# Varying an antibody Fv against an Enterocloster HPr domain-containing protein

Target, an HPr domain-containing protein from Enterocloster (possibly one domain of it): MIKSAFSASDNQTLYRNQMKLLIQTGCKYSCRVTVDLAGRRFNAKSMMHIGDIKAGDRFELLFDGEDEIRALEEYSRVLETD

Starting antibody Fv: VH: QVQLQESGPGLVKPSETLSLTCTVSGFSISGSFWHWVRQAPGKGLEWLGFIYLGEFTFYNTPFTSRLTISVDTSKNQFSLKLSSVTAADTAVYYCARKDPEGLDHWGQGTLVTVSS VL: EIVLTQSPDFQSVTPKEKVTITCRASQSVDSDLHWYQQKPDQSPKLLIKHASQSLSGIPSRFSGSGSGTDFTLTINSLEAEDAATYYCQQDKESLLTFGQGTKLEIK

In silico complex, binder last:
């Protein structure tokens, strides 16, 4: 299991794009991907709970499975706000 | 404030397609979850599906082959199409918005009757 | 597929009494359970979110409790206007489900 910290953009257009990419990237990998949002954990592959991440939020992603390193690398690339 | 209003035909013939539109005011349909829920006369609530970010859909298992939820961003509307209807599809149909913690805004509902 | 089973299906109640409605999930939904009130010929209305969180505009006599698989909606002093059908609903997964409903009537 590996984890990394991320931020949702304060900009609504960038934020929506991040949420779309978060959903799309989750479909590519077989490892378990868990969001930790202020101590609350949920399945990152659940579209319903992706909406709980608001613009400006900080959160962590936890990866656990065979392809976890590739998943972390892709999520880091697509969610980078800088 | 956010308001939702269902519109569409109240009578649909068996085997045809049920088509409804939800008009949204006070919030952009490109942001949030937009749901369809129905209620057969005298029965409980049945969740049909949602569309998120104007693009991502998820449908309840019995409806995956018959249900389409779509958006018209220019009119701030989202729509339901249910194909091959039978009398079992007679219900009040509600559109609703999900805030992160629940279905917090509902339309008034529209009765659709499937009858010859 | 998360099945929600409410109890009772129906209850005839006297004003001012304490009323308890239960919702049991077939598997853990953590606190991702919400309660709705539906009066005759009206749309459902969100009463309680996230098992126990109150909402602006909802009378304080309504409260929720529980987590995991067992949840309770409590009306501490029933008013005549509380005659309605009550539903629990989970969104732990993208496949949302409702309980079958609990109808309250006033004696």
């Amino acid at each position: 299991m590996i984890k990394s910290a991320f931020s949702a953009s304060d900009n609504q257009t960038l934020y929506r794009n991040q949420m779309k990419l978060l959903i799309q990237t989750g479909c590519k990998y077989s490892c378990r991907v868990t969001v930790d949002l202020a101590g609350r954990r949920f399945n990152a592959k659940s579209m319903m709970h992706i909406g709980d991440i608001k613009a400006g939020d900080r959160f962590e992603l936890l990866f656990d499975g065979e392809d976890e390193i590739r998943a972390l690398e892709e999520y880091s690339r697509v969610l980078e706000t800088d | 404030q956010v308001q939702l209003q269902e519109s569409g035909p109240g009578l649909v013939k068996p085997s045809e397609t049920l088509s409804l539109t939800c008009t949204v005011s006070g919030f952009s349909i490109s942001g949030s979850f937009w749901h369809w829920v129905r209620q057969a006369p005298g029965k409980g609530l049945e969740w049909l599906g949602f569309i998120y970010l104007g693009e991502f859909t998820f449908y309840n298992t019995p409806f995956t082959s018959r249900l389409t939820i779509s958006v018209d961003t220019s009119k701030n509307q989202f729509s339901l199409k249910l194909s091959s209807v039978t009398a079992a599809d007679t219900a009040v149909y509600y559109c609703a918005r999900k805030d992160p913690e629940g279905l917090d805004h509902w339309g008034q509902g529209t009765l659709v009757t499937v009858s010859s | 597929e998360i099945v929600l089973t409410q109890s009772p299906d129906f209850q005839s109640v006297t004003p001012k009494e304490k009323v308890t409605i239960t919702c049991r999930a077939s598997q853990s939904v953590d606190s991702d359970l919400h309660w709705y009130q539906q009066k005759p010929d009206q749309s459902p209305k969100l009463l309680i979110k996230h098992a126990s969180q109150s909402l602006s505009g909802i009378p304080s006599r309504f409260s929720g409790s529980g987590s995991g698989t067992d949840f309770t909606l409590t009306i501490n002093s029933l008013e005549a206007e509380d005659a309605a059908t009550y539903y629990c609903q989970q969104d732990k997964e993208s496949l949302l489900t409702f309980g079958q409903g609990t109808k309250l009537e006033i004696k």

The site combines a target helix bearing R16, M19, K20, I23 and Q24 with a loop bearing M47, M48 and H49. In the starting design, CDR-H2 lies against the helix, heavy F33 and F50 cover the loop's two methionines, and CDR-L3 hydrogen-bonds to the loop.

All structures and outcomes here are computed, and none comes from a measurement. Antibody residues are marked heavy or light, and all others belong to the target. Numbering is sequential along each chain.

## Heavy E55S/light H50I

Q: Would heavy E55S/light H50I be a predicted gain or loss for binding?

A: A large loss against the starting design. Heavy E55 forms a salt bridge with target K20, which serine cannot supply, while light H50 only grazes R40. The variant has no reliable pose, so the missing charge pair is only a plausible cause.

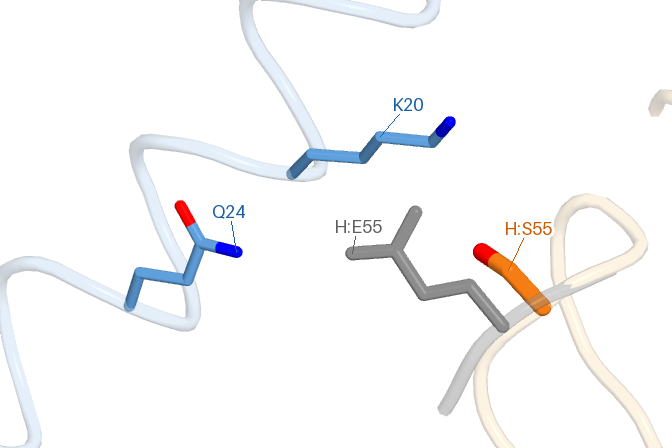
Heavy E55S near target K20 and Q24, with the old side chain gray, the new one orange and target residues blue. Throughout, dashed lines are the polar contacts of just the one model drawn; some don't hold up in repeat predictions, and the text doesn't count them.

## Heavy G31D

Q: Would one expect heavy G31D to bind less well than the running best?

A: No, better binding is expected, and this becomes the running best. Glycine at this CDR-H1 position hardly reaches target R16. Aspartate forms a salt bridge with that arginine and also rests against Q12, hydrogen-bonding to it. Additional hydrogen bonds join the heavy S30 backbone to R16 and heavy E55 to Q24.

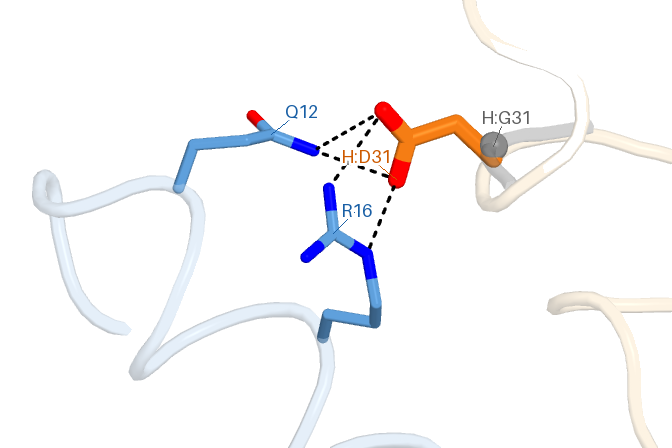
Heavy G31D beside target Q12 and R16.

## Heavy F50E/light S94L

Q: Is heavy F50E/light S94L predicted to bind better, worse or the same?

A: Far worse, with no dependable pose. Heavy F50 lies against target M47 and M48, and light S94 hydrogen-bonds to the M48 backbone. Glutamate would put a charge beside nonpolar side chains, and leucine lacks serine's hydroxyl, so either change could be responsible.

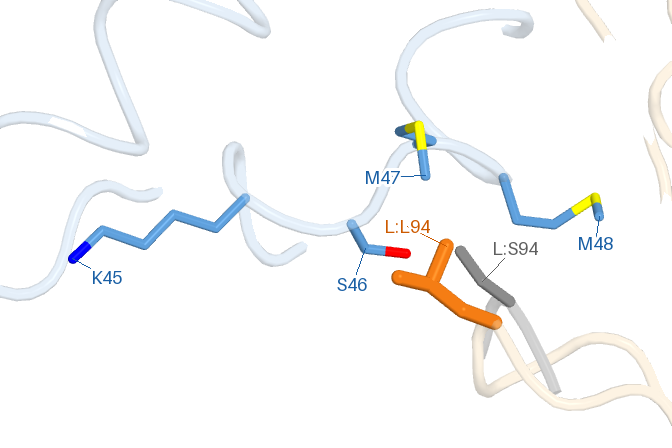
Light S94L, overlaid on the earlier design's pose, with target K45, S46, M47 and M48.

## Light D32E/E93N

Q: How would light D32E/E93N alter modelled engagement with the target?

A: It weakens engagement greatly. Light D32 in CDR-L1 hydrogen-bonds to target H49, while light E93 in CDR-L3 skims S46, M48 and H49. The variant cannot be placed with confidence, and these modest contacts do not explain so large a loss.

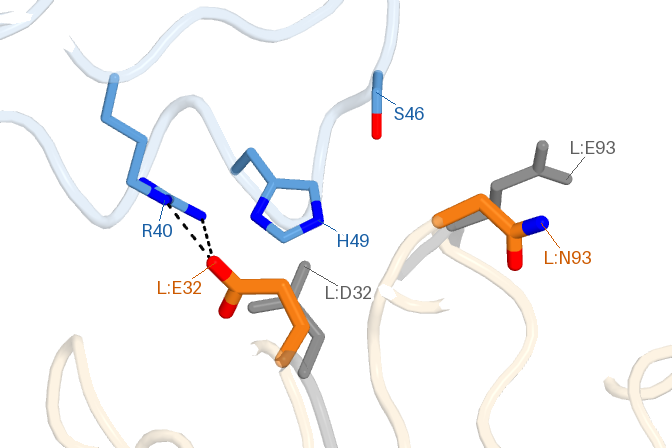
Light D32E/E93N near target R40, S46 and H49.

## Heavy D31E

Q: Would heavy D31E be a gain or a loss for predicted binding?

A: A loss. Heavy D31 engages both target Q12 and R16, and glutamate keeps its charge but extends it by one carbon. No reliable pose emerges, but the result suggests that reach matters here as well as charge.

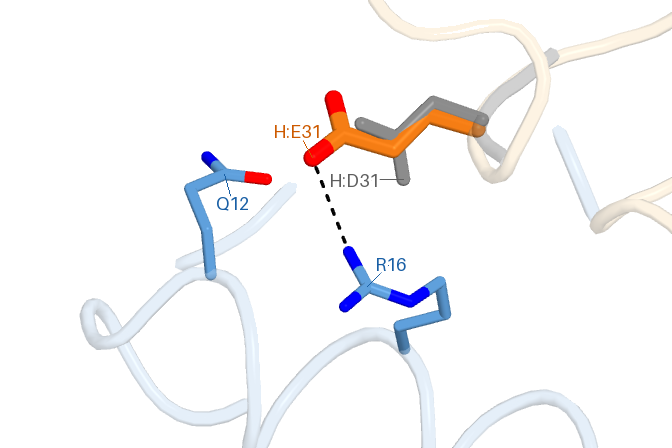
Heavy D31E beside target Q12 and R16.

## Heavy F50V/Y52K

Q: Is heavy F50V/Y52K expected to bind less well than the running best?

A: Yes, much weaker binding is predicted. Both changes remove a ring from CDR-H2, where heavy F50 covers target M47 and M48 and heavy Y52 meets I23 and G51. A small valine and a charged lysine probably suit this nonpolar surface poorly, though the new pose is uncertain and their effects cannot be separated.

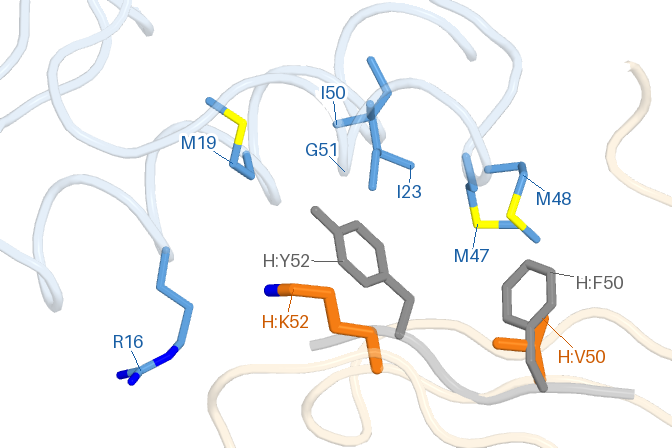
Heavy F50V/Y52K, overlaid on the earlier design's pose, with target residues including I23, M47, M48 and G51.

## Heavy P100K/light S94N

Q: Is computed binding better, worse or the same with heavy P100K/light S94N?

A: Better, and both changes join the running best. Light S94 hydrogen-bonds to the target backbone at M48, whereas asparagine bonds to it at both M47 and M48 and also leans on M47. Heavy K100 lies against target K54, as the proline does.

Elsewhere in CDR-H3, heavy K98 gains a hydrogen bond to the M48 backbone and a salt bridge with D52, and the heavy D99 backbone bonds to K54. Heavy E55 loses its bond to Q24. Neither change can take the credit alone.

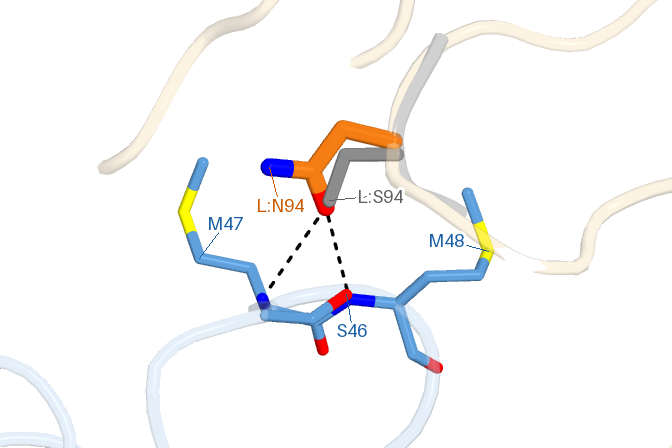
Light S94N beside target S46, M47 and M48.

## Heavy D31G/light D32L

Q: What would heavy D31G/light D32L do to predicted engagement?

A: It weakens engagement sharply. Glycine at heavy 31 gives up the hydrogen bond to target Q12 and the salt bridge with R16. Leucine at light 32 still touches H49 but loses the hydrogen bond. Both chains thus shed polar contacts, and the heavy-chain loss fits the earlier advantage of aspartate over glycine.

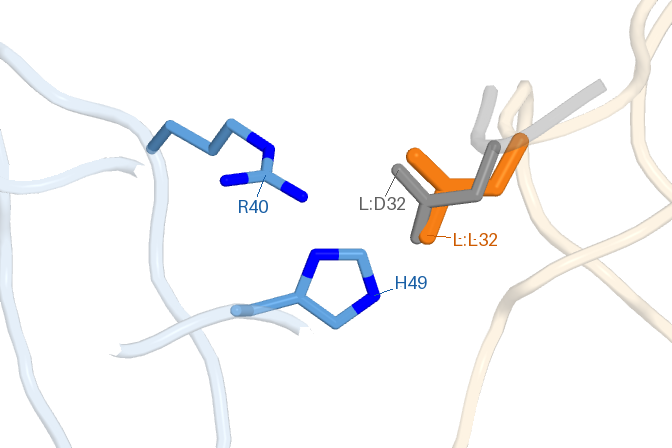
Light D32L near target R40 and H49.

## Heavy D31T

Q: Would heavy D31T be a gain or a loss for modelled binding?

A: A loss. Threonine only brushes target Q12 and R16, where aspartate makes a hydrogen bond and a salt bridge. A short polar side chain apparently falls short without the negative charge.

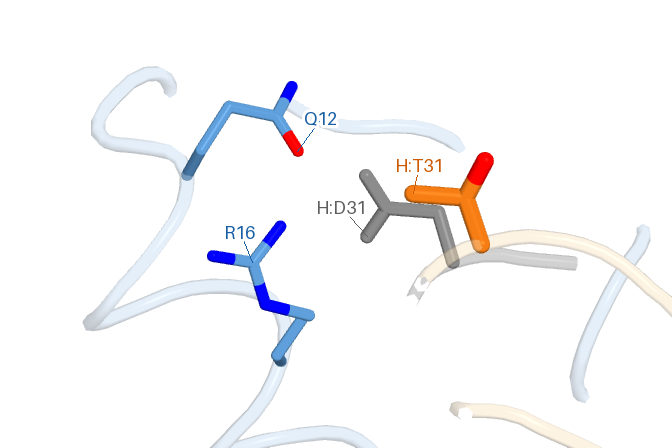
Heavy D31T beside target Q12 and R16.

## Heavy S30Q/light N94L

Q: Would one expect heavy S30Q/light N94L to bind less well than the running best?

A: Yes, far weaker binding is expected, and the pose is unresolved. Heavy S30 rests on target R16, while light N94 bonds to the backbone of M47 and M48. Leucine is about the size of asparagine, but its side chain cannot form those bonds. That is a likely cost, though the heavy change may contribute.

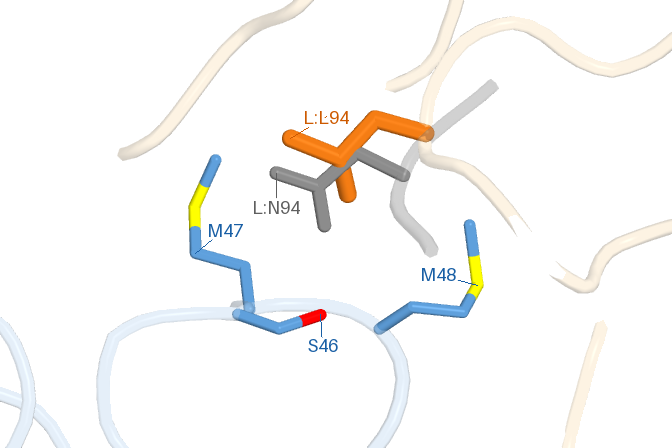
Light N94L beside target S46, M47 and M48.

## Heavy Y52L/light H50W

Q: Is heavy Y52L/light H50W better, worse or the same for predicted binding?

A: Far worse. Leucine at heavy 52 keeps tyrosine's contact with target G51 but loses I23. Tryptophan at light 50, in CDR-L2, lies against R40 as histidine does.

Other contacts go too, including heavy L53 with K20 and the heavy D99 backbone bond to K54. New ones, such as heavy W47 with M48 and a salt bridge from heavy K100 to target D57, do not compensate. Poorer coverage of the helix is one possible reason.

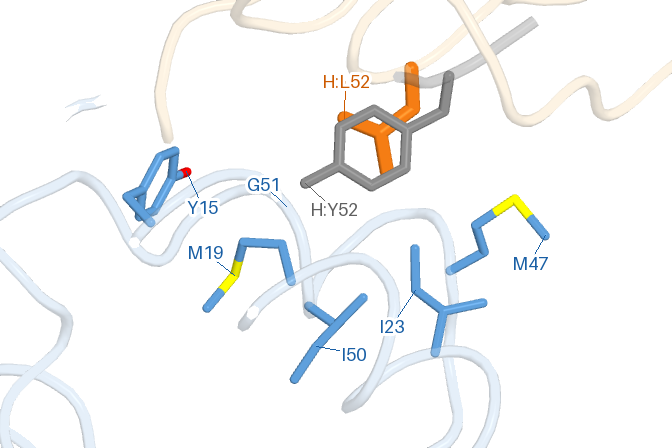
Heavy Y52L among target Y15, M19, I23, M47, I50 and G51.

## Light D32Y/N94S

Q: How would light D32Y/N94S affect computed engagement?

A: It leaves engagement about unchanged, and the running best stays. Tyrosine at light 32 keeps contact with target H49 without the hydrogen bond. Serine at light 94 retains the bond to the M48 backbone but lets go of M47. Either the lost contacts matter little or the two changes offset each other.

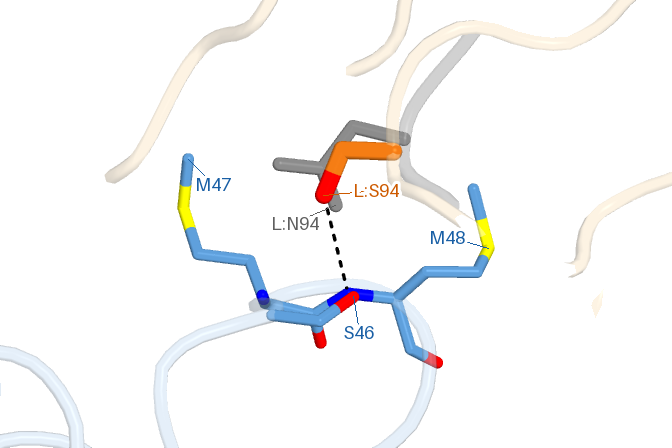
Light N94S beside target S46, M47 and M48.

## Heavy F33L/E101Q

Q: Would heavy F33L/E101Q be a predicted gain or loss for binding?

A: A large gain, making this the running best. In CDR-H1, heavy F33 touches target M47, M48 and G51, while leucine touches only M48. In CDR-H3, heavy E101 grazes R40, and glutamine grazes R40 and D52.

Heavy H35 now meets M48, heavy Y52 meets I50 and heavy L53 meets R16, although light D32 stops packing against H49. The smaller leucine may let its neighbours settle closer, or removing a negative charge near D52 may help. The paired design cannot distinguish these explanations.

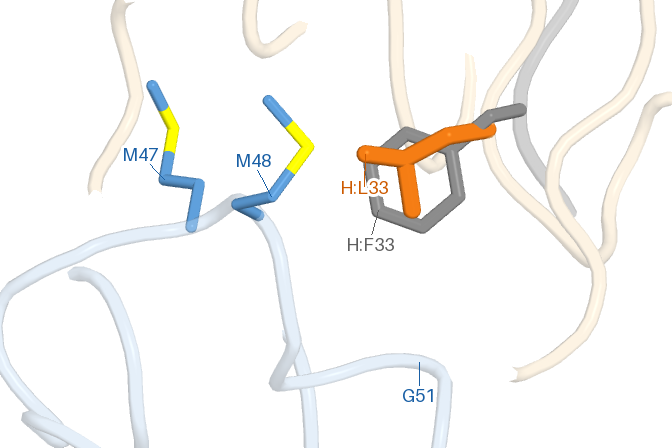
Heavy F33L beside target M47, M48 and G51.

## Heavy L53D/K100S

Q: Is heavy L53D/K100S expected to bind less well than the running best?

A: Yes, much weaker binding is predicted, with no trustworthy pose. Heavy L53 sits against target R16, M19 and K20, and heavy K100 against K54. Aspartate might seem suited to the basic helix residues, but leucine probably uses their hydrocarbon stems and the methionine as a nonpolar surface. Shortening heavy 100 may also cost contact.

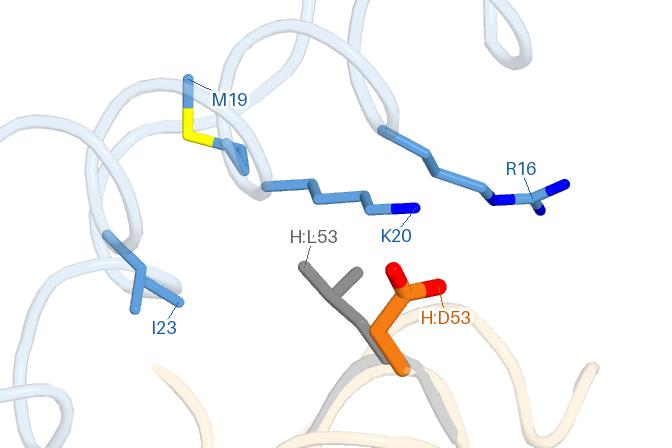
Heavy L53D, overlaid on the earlier design's pose, with target R16, M19, K20 and I23.

## Light D91S

Q: Is light D91S predicted to bind better, worse or the same?

A: Far worse. Serine at this CDR-L3 position keeps the contact with target M48 and the backbone hydrogen bond to H49, but no longer packs against H49. Hydrogen bonds also vanish between heavy K98 and H49, heavy D99 and K54, and light E93 and N43.

Heavy K100 gains contact with D52 and the light K92 backbone bonds to H49, without making up the difference. The aspartate may help organize both CDR3 loops.

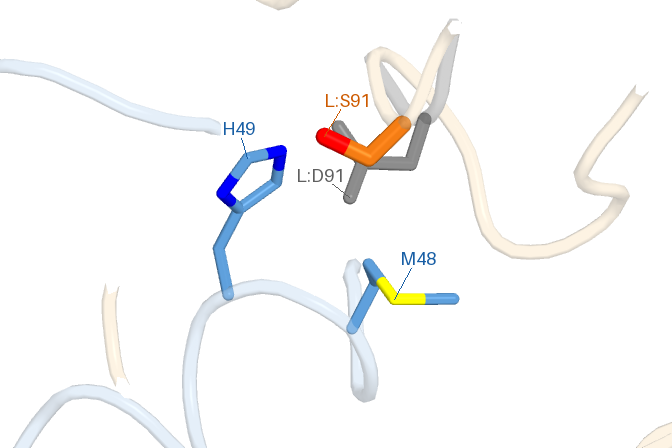
Light D91S beside target M48 and H49.

## Heavy H35L/light K92Y

Q: How would heavy H35L/light K92Y alter modelled engagement?

A: It weakens engagement greatly. Heavy H35 touches target M48, whereas leucine makes no stable target contact. Light K92 only skims S46 and H49, and tyrosine there bonds to H49 through its backbone.

Light D32 and H50 gain packing, but heavy S30 leaves R16, and the hydrogen bonds from heavy K98 to H49 and light E93 to N43 disappear. A looser fit around the target loop could explain the loss, with either change to blame.

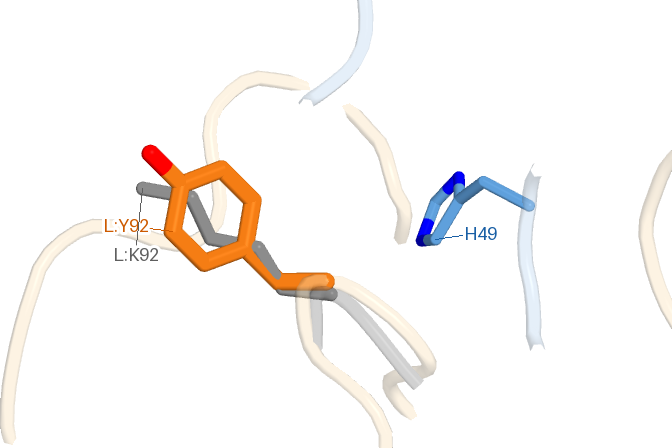
Light K92Y beside target H49.

## Heavy S30Y/D99Q

Q: Would heavy S30Y/D99Q be a gain or a loss for computed binding?

A: Neither one, so the running best stays. Tyrosine at heavy 30 rests on target R16 as serine does. Glutamine at heavy 99 trades the salt bridge with K54 for packing and keeps the backbone hydrogen bond, suggesting that the charge is dispensable here.

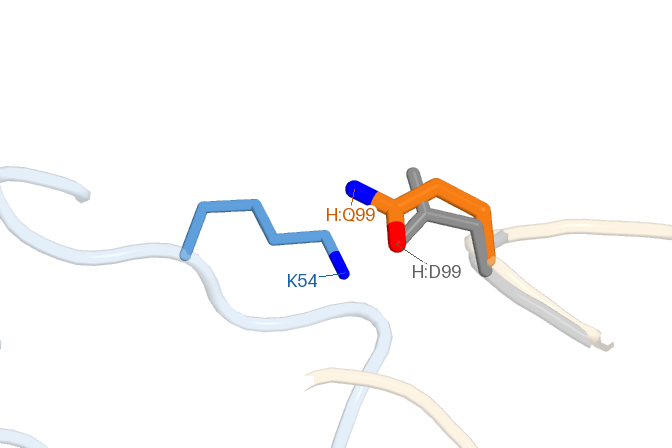
Heavy D99Q beside target K54.

## Light D32S

Q: Would one expect light D32S to bind less well than the running best?

A: No, comparable binding is expected, and the change is not kept. Light D32 forms a salt bridge with target R40, while serine merely brushes H49. That bridge seems to add little, perhaps because water competes for both charges.

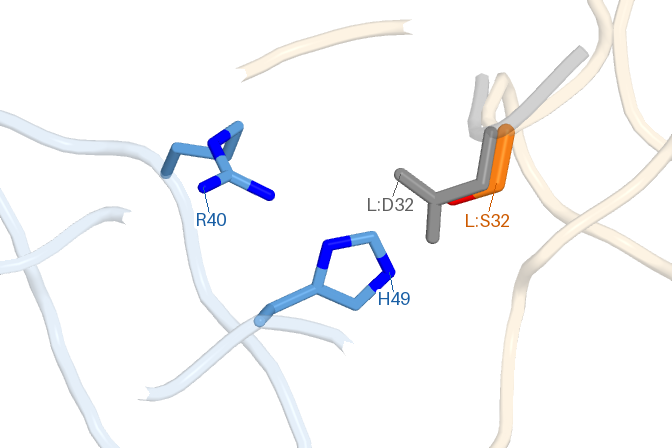
Light D32S near target R40 and H49.

## Heavy G31D/F33L/P100K/E101Q with light S94N

The best design overall carries these five changes: VH: QVQLQESGPGLVKPSETLSLTCTVSGFSISDSLWHWVRQAPGKGLEWLGFIYLGEFTFYNTPFTSRLTISVDTSKNQFSLKLSSVTAADTAVYYCARKDKQGLDHWGQGTLVTVSS VL: EIVLTQSPDFQSVTPKEKVTITCRASQSVDSDLHWYQQKPDQSPKLLIKHASQSLSGIPSRFSGSGSGTDFTLTINSLEAEDAATYYCQQDKENLLTFGQGTKLEIK

It is predicted to bind far better than the start, and its interface is modelled with confidence.

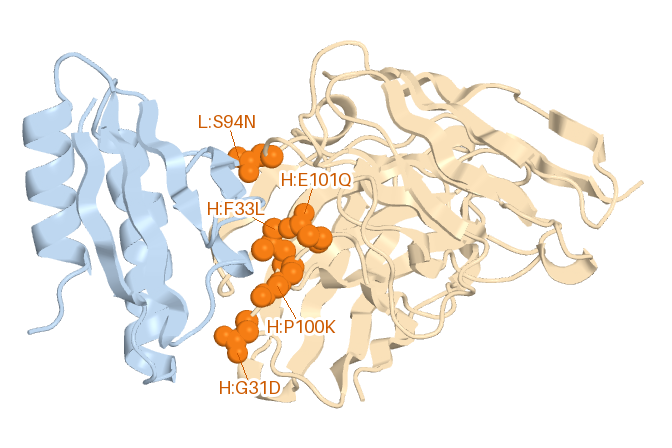
The whole final complex, with the target pale blue, the antibody pale orange and side chains that differ from the start as orange spheres.

## What the target wants from a binder

The predictions favor nonpolar cover over target M47 and M48 and the neighbouring helix. Heavy L33, H35, F50 and F58 and light L96 surround the methionines, while heavy Y52, L53 and F56 lie along the helix. Designs replacing heavy H35, F50, Y52 or L53 all fare far worse, as does the one removing the heavy E55 salt bridge with K20, though each carries a second change. More bulk is not always preferred, since leucine at heavy 33 with glutamine at heavy 101 gives a large predicted gain.

Among polar contacts, the clearest preferences are for two aspartates. At heavy 31, facing target R16, aspartate outperforms glycine, glutamate and threonine. At light 91, beside M48 and H49, it far outperforms serine. The favored design also has heavy K98 engaging M48, H49 and D52, and pairs lysine at heavy 100 with asparagine at light 94, which bonds to the target loop's backbone. Serine can also serve at light 94, whereas both designs with leucine there fare far worse.

Heavy 30, heavy 99 and light 32 tolerate some substitutions, so a salt bridge alone does not mark a position as essential. Overall, the predictions favor keeping the two key aspartates and a hydrogen-bonding side chain at light 94, and avoiding charged residues at heavy 50, 52 and 53.